# Reading a nanobody interface, mutation by mutation

The target is a bacterial DUF664 domain-containing protein, or possibly one domain of it.

Target sequence: MTVADLRDQLQYNRWANHCILDCAAQLDAEQLSRDLSGSFPSIRDTLVHIAWAEWLWLERWQGGSPQETWDPAEFPTLKLLRERLAAVEEAQQRFVQGLEEGAGDERIRYRNLQGEEWGYRLREMILHMVVHSAYHRGQATTMLRQLGMVPPVTDYLVYRDAVAGYHESE

The site combines a helical stretch near the N-terminus, including Trp15, His18 and Asp22, with a short helix and its flanking loops near the C-terminus, including Val153, Asp161, Ala162 and Val163. The binder is a 113-residue nanobody.

Starting sequence: DVQLQASGGGSVQAGGSLRLSCVASQNILLIQAMGWYRQVPGSQRERVALIYSEYTIYAGSVEGRFTISRDNAKNSIYLQMNNLKPEDSAVYYCRAFRNRNYWGQGTQVTVSS

Predicted complex (target, then binder):
């Protein structure tokens, strides 16, 4: 994957997250926190986990090893979550725009939450974050249906049709 | 089906401004992307501006002069076109994407020198 490919993956990921968040904006506070017996019990818990993991990986891309998690109770509204995620997305953009050719092949080391050291190529860590968010968006999609919403389709090729096909008229 | 009604075109002298409006028949929070495209006779339709959520993308030729925005309460998007140039003359089309493309009727913009 080139640096251009990594930038495209982050644009996809941002679009997909915001499709889900826009659908979730139809929910009231009770629905956001309702226990649906998921891996993360509510849709709020699930969305907070996505945003936290994106922040965690962003820190790791930059050589950090943060050890904190985010408490879903600090996000009683989607507005607060969107604000926190927007800051992460802005920093992701700045980071990837500053990458030189070949930077995706550089190995970065970090310490996980159990204190264990790991190392991966930067492109693998970026791809992991994108795939991880897609995994949990699948859980969020199911929860939106359980709450009576019609969730958006966030397939990569749908993103290509919706956003990334901007260079052609059809 | 998403139905789109575009308006606000017209004639203006170079340096002038126009504001295009497009009203969607469905809740735009459920529309995965919306935007404005333009076409001159004999050319392919080109993207001018795109919006999804709070994020915007512009053609390089209009960046800094045009602003796309949306109003969720009115199910509408807008294109504020400032410092218009004769090369901005075209038919402007509103586009919505929800699993497939939906297009509005065109609105003519004519910029005279």
């Amino acid at each position: 994957m080139t640096v251009a490919d990594l930038r495209d993956q982050l644009q996809y990921n941002r679009w997909a997250n915001h499709c889900i968040l826009d659908c979730a904006a139809q929910l009231d506070a009770e629905q956001l926190s309702r226990d649906l017996s998921g891996s993360f019990p509510s849709i709020r818990d699930t969305l907070v986990h996505i945003a936290w993991a994106e922040w965690l990986w962003l820190e790791r891309w930059q050589g950090g090893s943060p050890q904190e998690t985010w408490d879903p109770a600090e996000f009683p509204t989607l507005k607060l979550l969107r604000e926190r995620l927007a800051a992460v997305e802005e920093a992701q953009q700045r980071f990837v725009q500053g990458l030189e050719e070949g930077a995706g092949d550089e190995r970065i080391r970090y310490r996980n939450l159990q204190g264990e050291e790991w190392g991966y190529r930067l492109r693998e860590m970026i791809l992991h974050m994108v795939v991880h968010s897609a995994y949990h968006r699948g859980q969020a999609t199911t929860m939106l249906r359980q709450l009576g919403m019609v969730p958006p389709v966030t397939d990569y090729l749908v993103y290509r049709d919706a956003v990334a096909g901007y260079h052609e008229s059809e | 089906d998403v139905q789109l009604q575009a308006s606000g075109g017209g004639s203006v002298q170079a340096g002038g401004s126009l504001r295009l409006s497009c009203v969607a028949s469905q809740n735009i929070l459920l529309i995965q992307a919306m935007g404005w495209y333009r076409q001159v006779p004999g050319s392919q339709r080109e993207r001018v501006a795109l919006i999804y959520s709070e994020y915007t993308i512009y053609a390089g030729s209009v960046e800094g002069r045009f602003t796309i925005s949306r109003d969720n309460a009115k199910n509408s998007i807008y294109l504020q076109m400032n410092n218009l140039k004769p090369e901005d003359s075209a038919v402007y089309y509103c586009r919505a994407f929800r699993n497939r493309n939906y297009w509005g009727q065109g609105t003519q913009v004519t910029v005279s020198s």

Numbering runs sequentially along each chain, with no antibody scheme. Every structure and affinity change here is a prediction, with no experiment behind it. Each mutant is made from the baseline, the best design so far, and compared with it. Mutated residues are always the binder's, and the partners they contact are the target's.

## 1. Position 30

Problem: Leu30, in CDR1, only grazes target Gln26. What does Leu30 to Met do?

Solution: Predicted affinity increases, and this mutant becomes the baseline. Met30 lightly touches both Gln26 and Val150, while binder Tyr37 gains contact with Tyr166. A longer, flexible side chain may fit this edge better, though such faint contacts explain little.

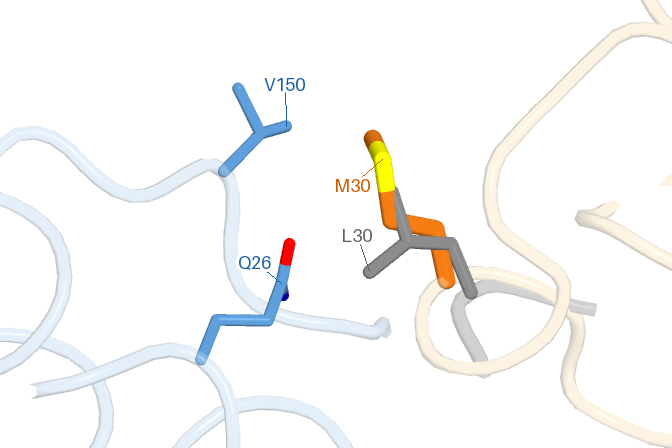
Leu30 to Met near Gln26 and Val150, with the old side chain gray, the new one orange and target residues blue. These views use one predicted model apiece and draw its polar contacts as dashes; some don't hold up in repeat predictions, and the text doesn't count them.

## 2. Position 50

Problem: Leu50, in CDR2, rests against target Val163. How does Leu50 to Val fare?

Solution: Predicted affinity decreases, so Leu50 stays. Valine hardly reaches Ala162 and Val163. Contacts rearrange elsewhere too: binder Ile57 meets Val163, but binder Gln32 stops leaning on Trp15. Leucine's extra carbon probably helps fill the space beside Val163.

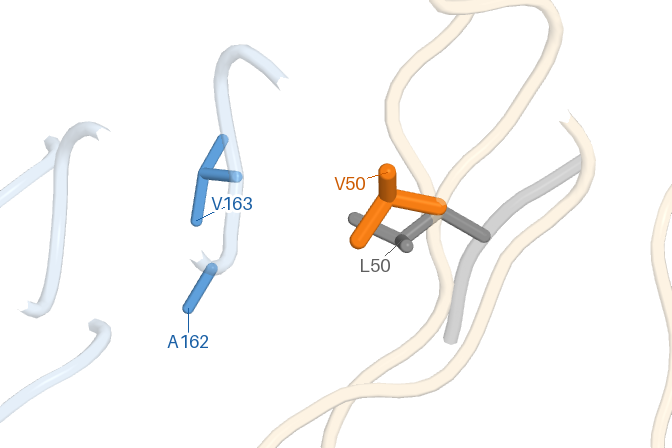
Leu50 to Val beside target Ala162 and Val163.

## 3. Positions 52 and 53

Problem: In CDR2, Tyr52 hydrogen-bonds to target Arg14 and touches Trp15 and Val163, while Ser53 hydrogen-bonds to His18 and Arg82. What follows from Tyr52 to Pro with Ser53 to Lys?

Solution: The pair increases predicted affinity, and both mutations enter the baseline. The pose shifts, with Pro52 keeping only the Val163 contact. Lys53 lies along Trp15, His18 and Cys19 and forms a salt bridge with Asp22, and binder Met30 settles against Asp22 and Gln26. Lysine's nonpolar stem and charged tip plausibly suit this helix, but neither mutation is tested alone.

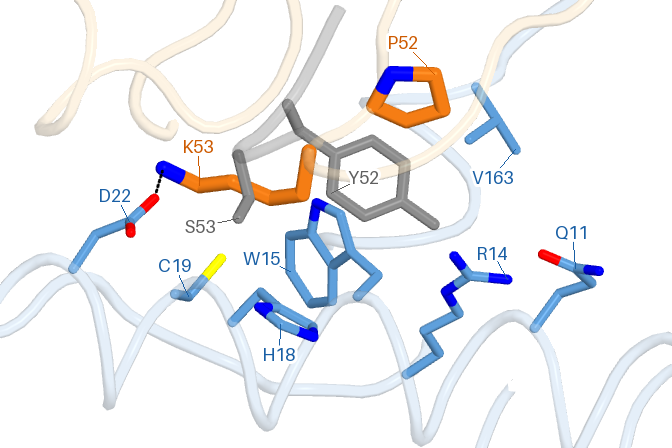
Tyr52 to Pro and Ser53 to Lys, with target Arg14, Trp15, His18, Cys19, Asp22 and Val163.

## 4. Positions 52 and 95

Problem: Pro52 touches target Val163. Arg95, in CDR3, hydrogen-bonds to the backbone of Asp161 and Ala162 and rests on Ala162. What happens with Pro52 to Arg and Arg95 to Lys?

Solution: Predicted affinity decreases sharply, and the baseline stands. The mutant cannot be placed reliably, so its contacts are unknown. A charge beside nonpolar Val163 may be costly, as may losing arginine's broad hydrogen-bonding head.

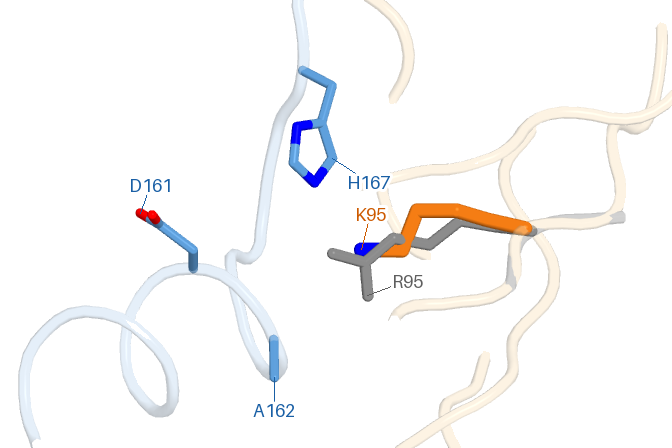
Arg95 to Lys, overlaid on the baseline pose, near target Asp161, Ala162 and His167.

## 5. Positions 29 and 52

Problem: Leu29, in CDR1, lies against target Asp22, and Pro52 against Val163. What comes of Leu29 to His with Pro52 to Leu?

Solution: A large decrease in predicted affinity rules out the pair. His29 adds a hydrogen bond to Asp22, and Leu52 reaches Gln11, Trp15 and Tyr159 as well as Val163. However, binder Met30 leaves Asp22 and Gln26, and binder Ala33 leaves Ala162. The local gains may come at the expense of how CDR1 sits.

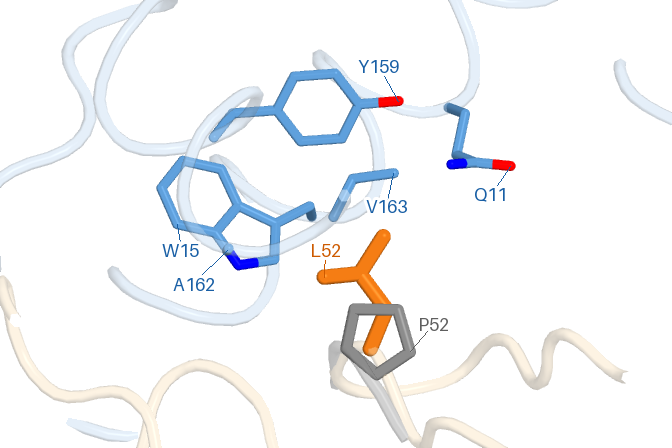
Pro52 to Leu among target Gln11, Trp15, Tyr159, Ala162 and Val163.

## 6. Positions 57 and 95

Problem: Ile57, in CDR2, touches target Val163, and Arg95 bonds to the Asp161 and Ala162 backbone. What is the effect of Ile57 to Thr with Arg95 to Ser?

Solution: Predicted affinity decreases greatly, and neither is kept. The pose shifts. Thr57 still touches Val163 and adds a hydrogen bond to its backbone, but Ser95 has no stable partner. Serine is probably too short to stand in for arginine.

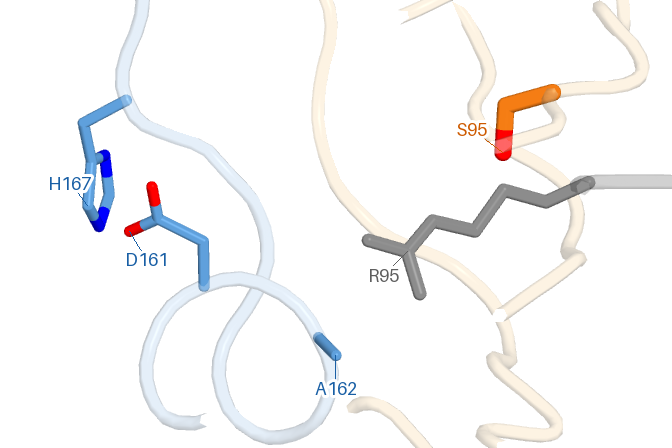
Arg95 to Ser near target Asp161, Ala162 and His167.

## 7. Positions 32, 95 and 97

Problem: Gln32, in CDR1, touches target Trp15 and Cys19 and hydrogen-bonds to Trp15 and the Val153 backbone. Arg95 bonds to Asp161 and Ala162, and Phe97 covers both, plus Val158. What about Gln32 to Met, Arg95 to Val and Phe97 to Thr?

Solution: The baseline remains, as predicted affinity decreases steeply and no trustworthy pose emerges. Two hydrogen-bonding side chains and an aromatic ring disappear together, so their separate costs are unknown.

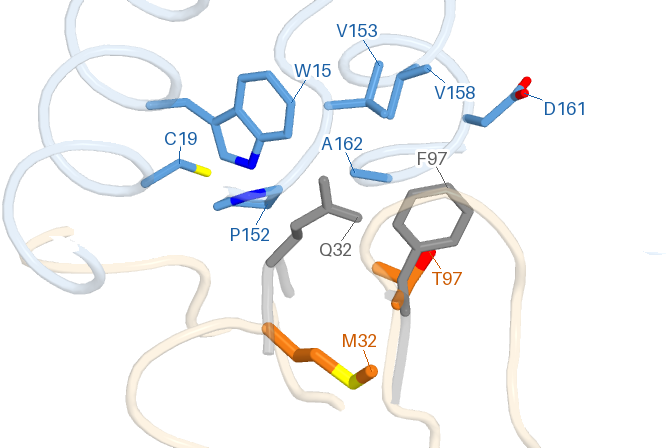
Gln32 to Met and Phe97 to Thr, overlaid on the baseline pose, with target Trp15, Cys19, Val153, Val158, Asp161 and Ala162.

## 8. Position 95

Problem: Arg95 bonds to the backbone of target Asp161 and Ala162, near the end of their helix. What does Arg95 to His do alone?

Solution: This single mutation greatly decreases predicted affinity and is dropped. His95 holds no lasting contact, and the binder's framework trades contacts along the target's tail. Helix ends expose backbone carbonyls, and arginine's length and multiple hydrogen-bond donors likely serve them in a way histidine cannot.

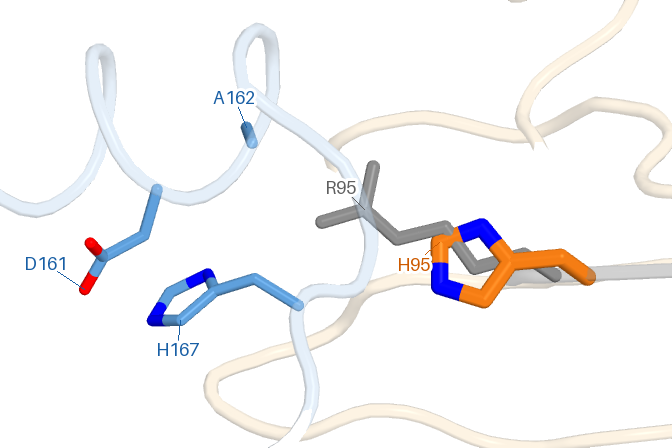
Arg95 to His beside target Asp161, Ala162 and His167.

## 9. Positions 31, 53 and 99

Problem: Ile31 has no regular partner, Lys53 lies along the target helix and pairs with Asp22, and Asn99 touches Val153. How do Ile31 to Phe, Lys53 to Ser and Asn99 to Gly fare?

Solution: Together they decrease predicted affinity, leaving the baseline unchanged. In a shifted pose, neither Phe31 nor Gly99 engages the target. Ser53 hydrogen-bonds to His18 and Asp22 but gives up the salt bridge and the contacts with Trp15 and Cys19, which may contribute to the loss.

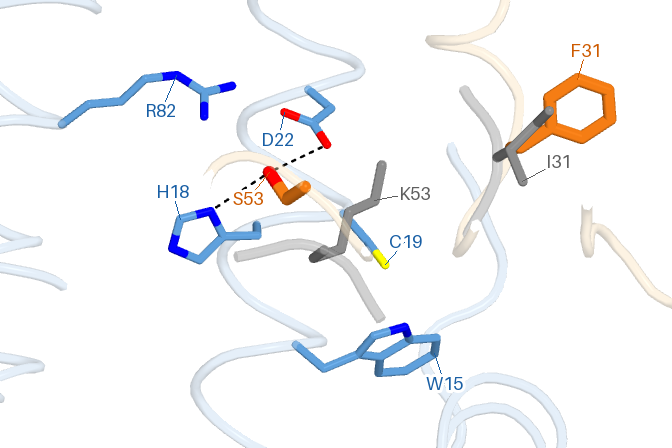
Lys53 to Ser and Ile31 to Phe, with target Trp15, His18, Cys19, Asp22 and Arg82.

## 10. Positions 29, 55 and 95

Problem: Leu29 touches target Asp22, Tyr55 touches Gln11 and Arg14 and hydrogen-bonds to Tyr159, and Arg95 bonds to Asp161 and Ala162. What results from Leu29 to Ser, Tyr55 to Arg and Arg95 to Gln?

Solution: Predicted affinity decreases heavily, the pose is uncertain, and none is retained. Losing Arg95 could be enough, although Arg55 might also be repelled by target Arg14.

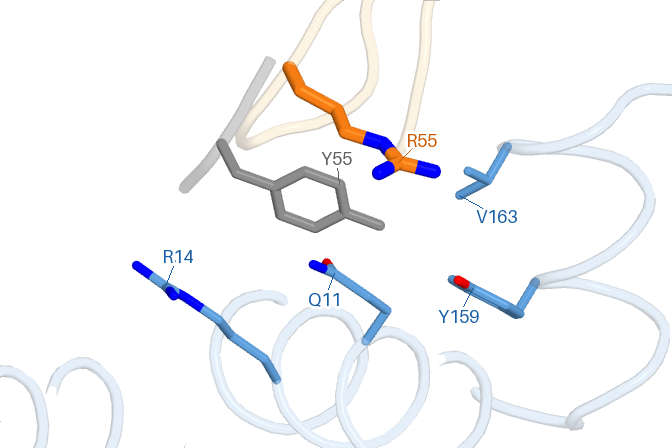
Tyr55 to Arg near target Gln11, Arg14, Tyr159 and Val163.

## 11. Positions 32 and 101

Problem: Gln32 links target Trp15 and Cys19 with Val153, and Asn101, in CDR3, hydrogen-bonds to His167. What happens with Gln32 to Tyr and Asn101 to Phe?

Solution: The decrease in predicted affinity is large, and the baseline holds. Tyr32 preserves glutamine's contacts and adds Val158, while Phe101 merely brushes Asp161. Binder Tyr37 and Gln39 lose His167 and Ser169, respectively. The two bulky rings may disturb the fit, but the contacts do not clearly explain so large a loss.

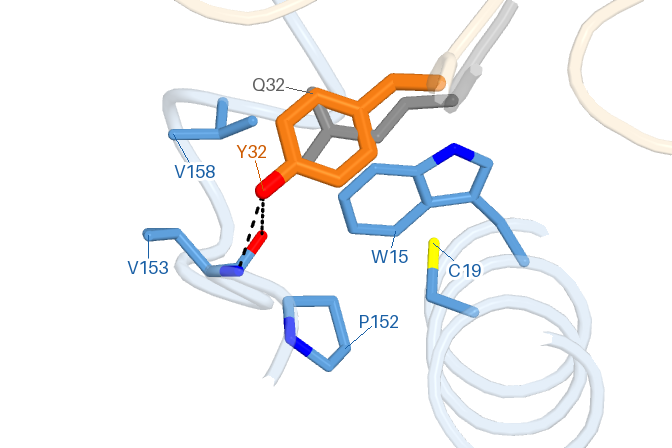
Gln32 to Tyr among target Trp15, Cys19, Pro152, Val153 and Val158.

## 12. Positions 29 and 32

Problem: Leu29 rests on target Asp22, and Gln32 sits against Trp15 and Cys19 while bonding to the Val153 backbone. How does Leu29 to Phe with Gln32 to Ile compare?

Solution: Predicted affinity decreases markedly, with no dependable pose, and both are discarded. Isoleucine's side chain cannot hydrogen-bond to Val153, which may matter, though Phe29 could also be responsible.

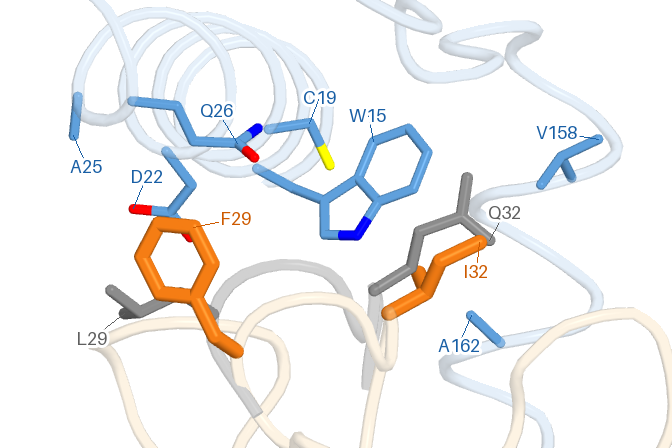
Gln32 to Ile and Leu29 to Phe, with target Trp15, Cys19, Asp22, Gln26 and Val158.

## 13. Positions 54, 55 and 101

Problem: Glu54 touches target His18, bonds to Arg14 through its own backbone and lies near the like-charged Asp22. Tyr55 touches Gln11 and Arg14 and bonds to Tyr159, while Asn101 bonds to His167. What do Glu54 to Ile, Tyr55 to Phe and Asn101 to Ser do?

Solution: Predicted affinity increases, and all three join the baseline. Ile54 lies against Arg14 and His18, Phe55 meets Gln11 and Trp15, and Ser101 only skims His167. Binder Lys53 adds close contact with Asp22, and binder Asn99 bonds to the Val153 backbone. Relieved charge repulsion and nonpolar packing may outweigh the lost hydrogen bonds, though credit belongs to the set.

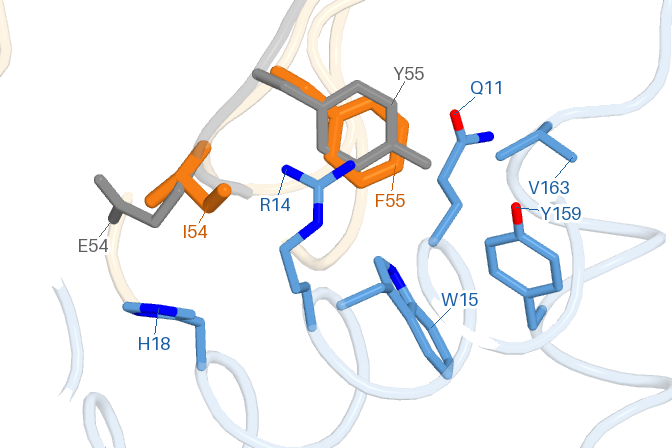
Tyr55 to Phe and Glu54 to Ile, with target Gln11, Arg14, Trp15, His18, Tyr159 and Val163.

## 14. Positions 29, 95 and 99

Problem: Leu29 now only grazes target Asp22, Arg95 bonds to the Asp161 and Ala162 backbone, and Asn99 to that of Val153. What follows from Leu29 to Gly, Arg95 to Lys and Asn99 to Asp?

Solution: The set is dropped after a steep decrease in predicted affinity. Gly29 stays marginal, and Lys95 and Asp99 make only faint contacts, without the backbone hydrogen bonds. Positive charge alone seems insufficient at position 95, and aspartate lacks asparagine's amide donor.

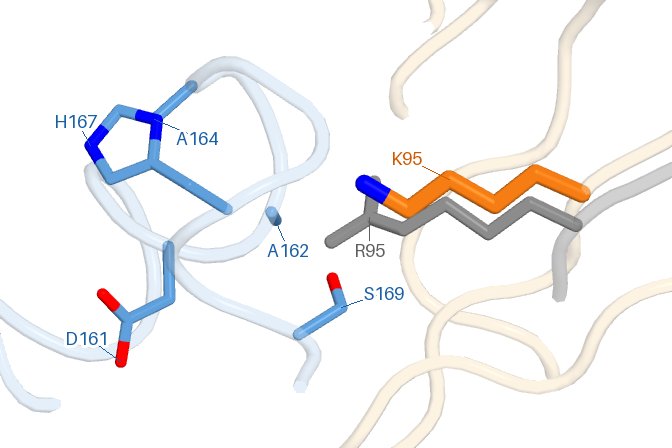
Arg95 to Lys near target Asp161, Ala162, Ala164, His167 and Ser169.

## 15. Positions 32 and 54

Problem: Gln32 touches target Trp15, Cys19 and Pro152 and bonds to Trp15 and Val153, while Ile54 rests on Arg14 and His18. What about Gln32 to Met with Ile54 to Phe?

Solution: Predicted affinity decreases sharply, no pose is convincing, and the baseline stays. Methionine resembles glutamine in size but lacks its amide. That loss, or crowding by Phe54, might be the cause.

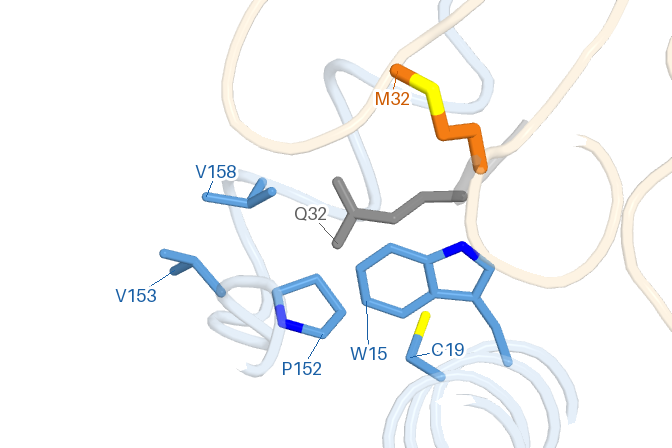
Gln32 to Met, overlaid on the baseline pose, among target Trp15, Cys19, Pro152, Val153 and Val158.

## 16. Positions 53 and 97

Problem: Lys53 runs along target Trp15, His18 and Cys19 to its salt bridge with Asp22. Phe97 covers Val158, Asp161 and Ala162. How do Lys53 to Met and Phe97 to Tyr fare?

Solution: They greatly decrease predicted affinity and are not kept. Both new side chains touch the same partners as before, but the salt bridge is gone and binder Asn99 loses Val153. Lysine's charge probably matters beyond its shape, although tyrosine's hydroxyl may also cost something.

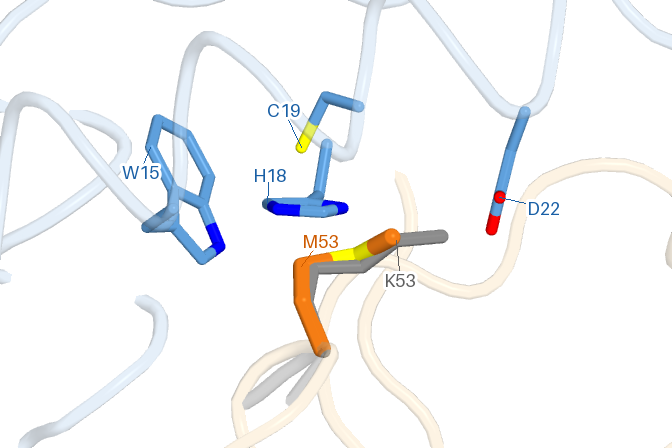
Lys53 to Met along target Trp15, His18, Cys19 and Asp22.

## 17. Positions 52 and 53

Problem: Pro52 touches target Val163, and Lys53 spans the helix from Trp15 to Asp22. What happens when Pro52 to Tyr and Lys53 to Ser restore the starting residues?

Solution: Predicted affinity decreases by a wide margin, so proline and lysine remain. Tyr52 regains Trp15, but Ser53 engages only His18, and binder Met30 leaves Asp22 and Gln26. The proline and lysine pair appears to help seat neighboring CDR1 as well.

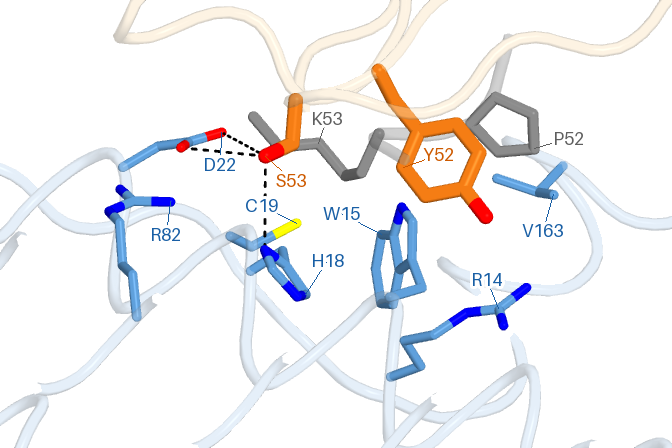
Lys53 to Ser and Pro52 to Tyr, with target Arg14, Trp15, His18, Cys19, Asp22 and Val163.

## 18. Positions 52, 97 and 99

Problem: Pro52 touches target Val163, Phe97 covers Val158, Asp161 and Ala162, and Asn99 bonds to Val153. What results from Pro52 to Val, Phe97 to His and Asn99 to His?

Solution: Predicted affinity decreases greatly, the placement is unreliable, and the baseline is retained. A more polar ring at position 97 or a looser CDR2 could contribute, but the causes cannot be separated.

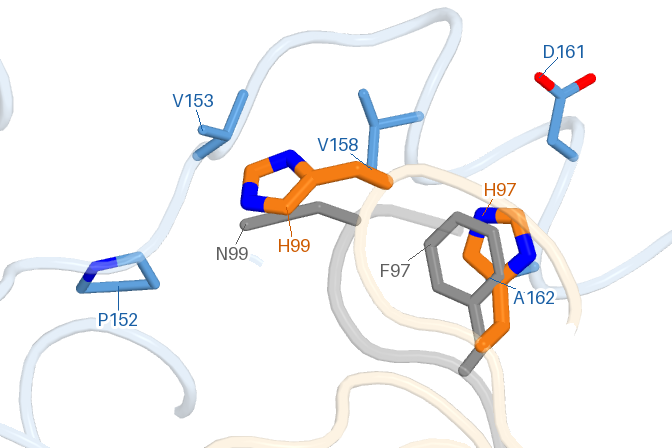
Phe97 to His and Asn99 to His, with target Pro152, Val153, Val158, Asp161 and Ala162.

## What the predictions favor

The best design is mutant 13, carrying Leu30 to Met, Tyr52 to Pro, Ser53 to Lys, Glu54 to Ile, Tyr55 to Phe and Asn101 to Ser. Its predicted affinity is far above the start's, and its interface is modelled with confidence.

Final sequence: DVQLQASGGGSVQAGGSLRLSCVASQNILMIQAMGWYRQVPGSQRERVALIPKIFTIYAGSVEGRFTISRDNAKNSIYLQMNNLKPEDSAVYYCRAFRNRSYWGQGTQVTVSS

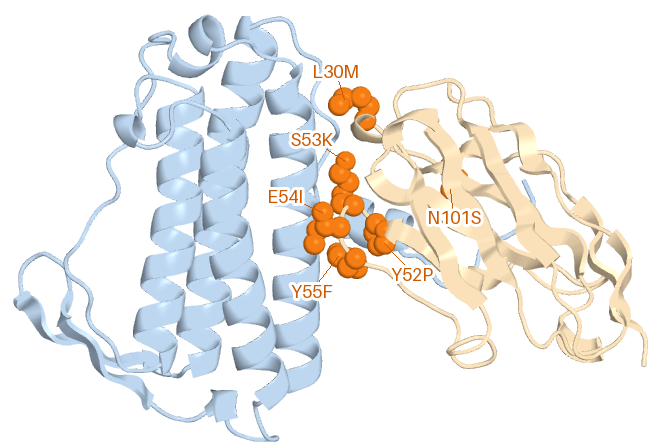
The final complex, with the target pale blue, the binder pale orange and side chains that differ from the start as orange spheres.

Along the target's N-terminal helix, the predictions favor binder Lys53 reaching across Trp15 and His18 to Asp22, flanked by Pro52 and nonpolar Ile54 and Phe55, with flexible Met30 near Gln26. Binder Gln32 links this helix to the Val153 backbone, which binder Asn99 also bonds.

At the target's C-terminal helix, they favor binder Arg95 for the Asp161 and Ala162 backbone, Phe97 over Val158, and Leu50, Pro52 and Ile57 around Val163. Binder framework residues, including Tyr37, Arg45 and Arg47, hold the tail beyond.

The clearest changes to avoid are replacing Arg95 and shortening Leu50, each tested alone. Combined mutations also argue against removing the charge of Lys53, substituting Gln32, Pro52 or Phe97, and placing an acidic side chain near target Asp22.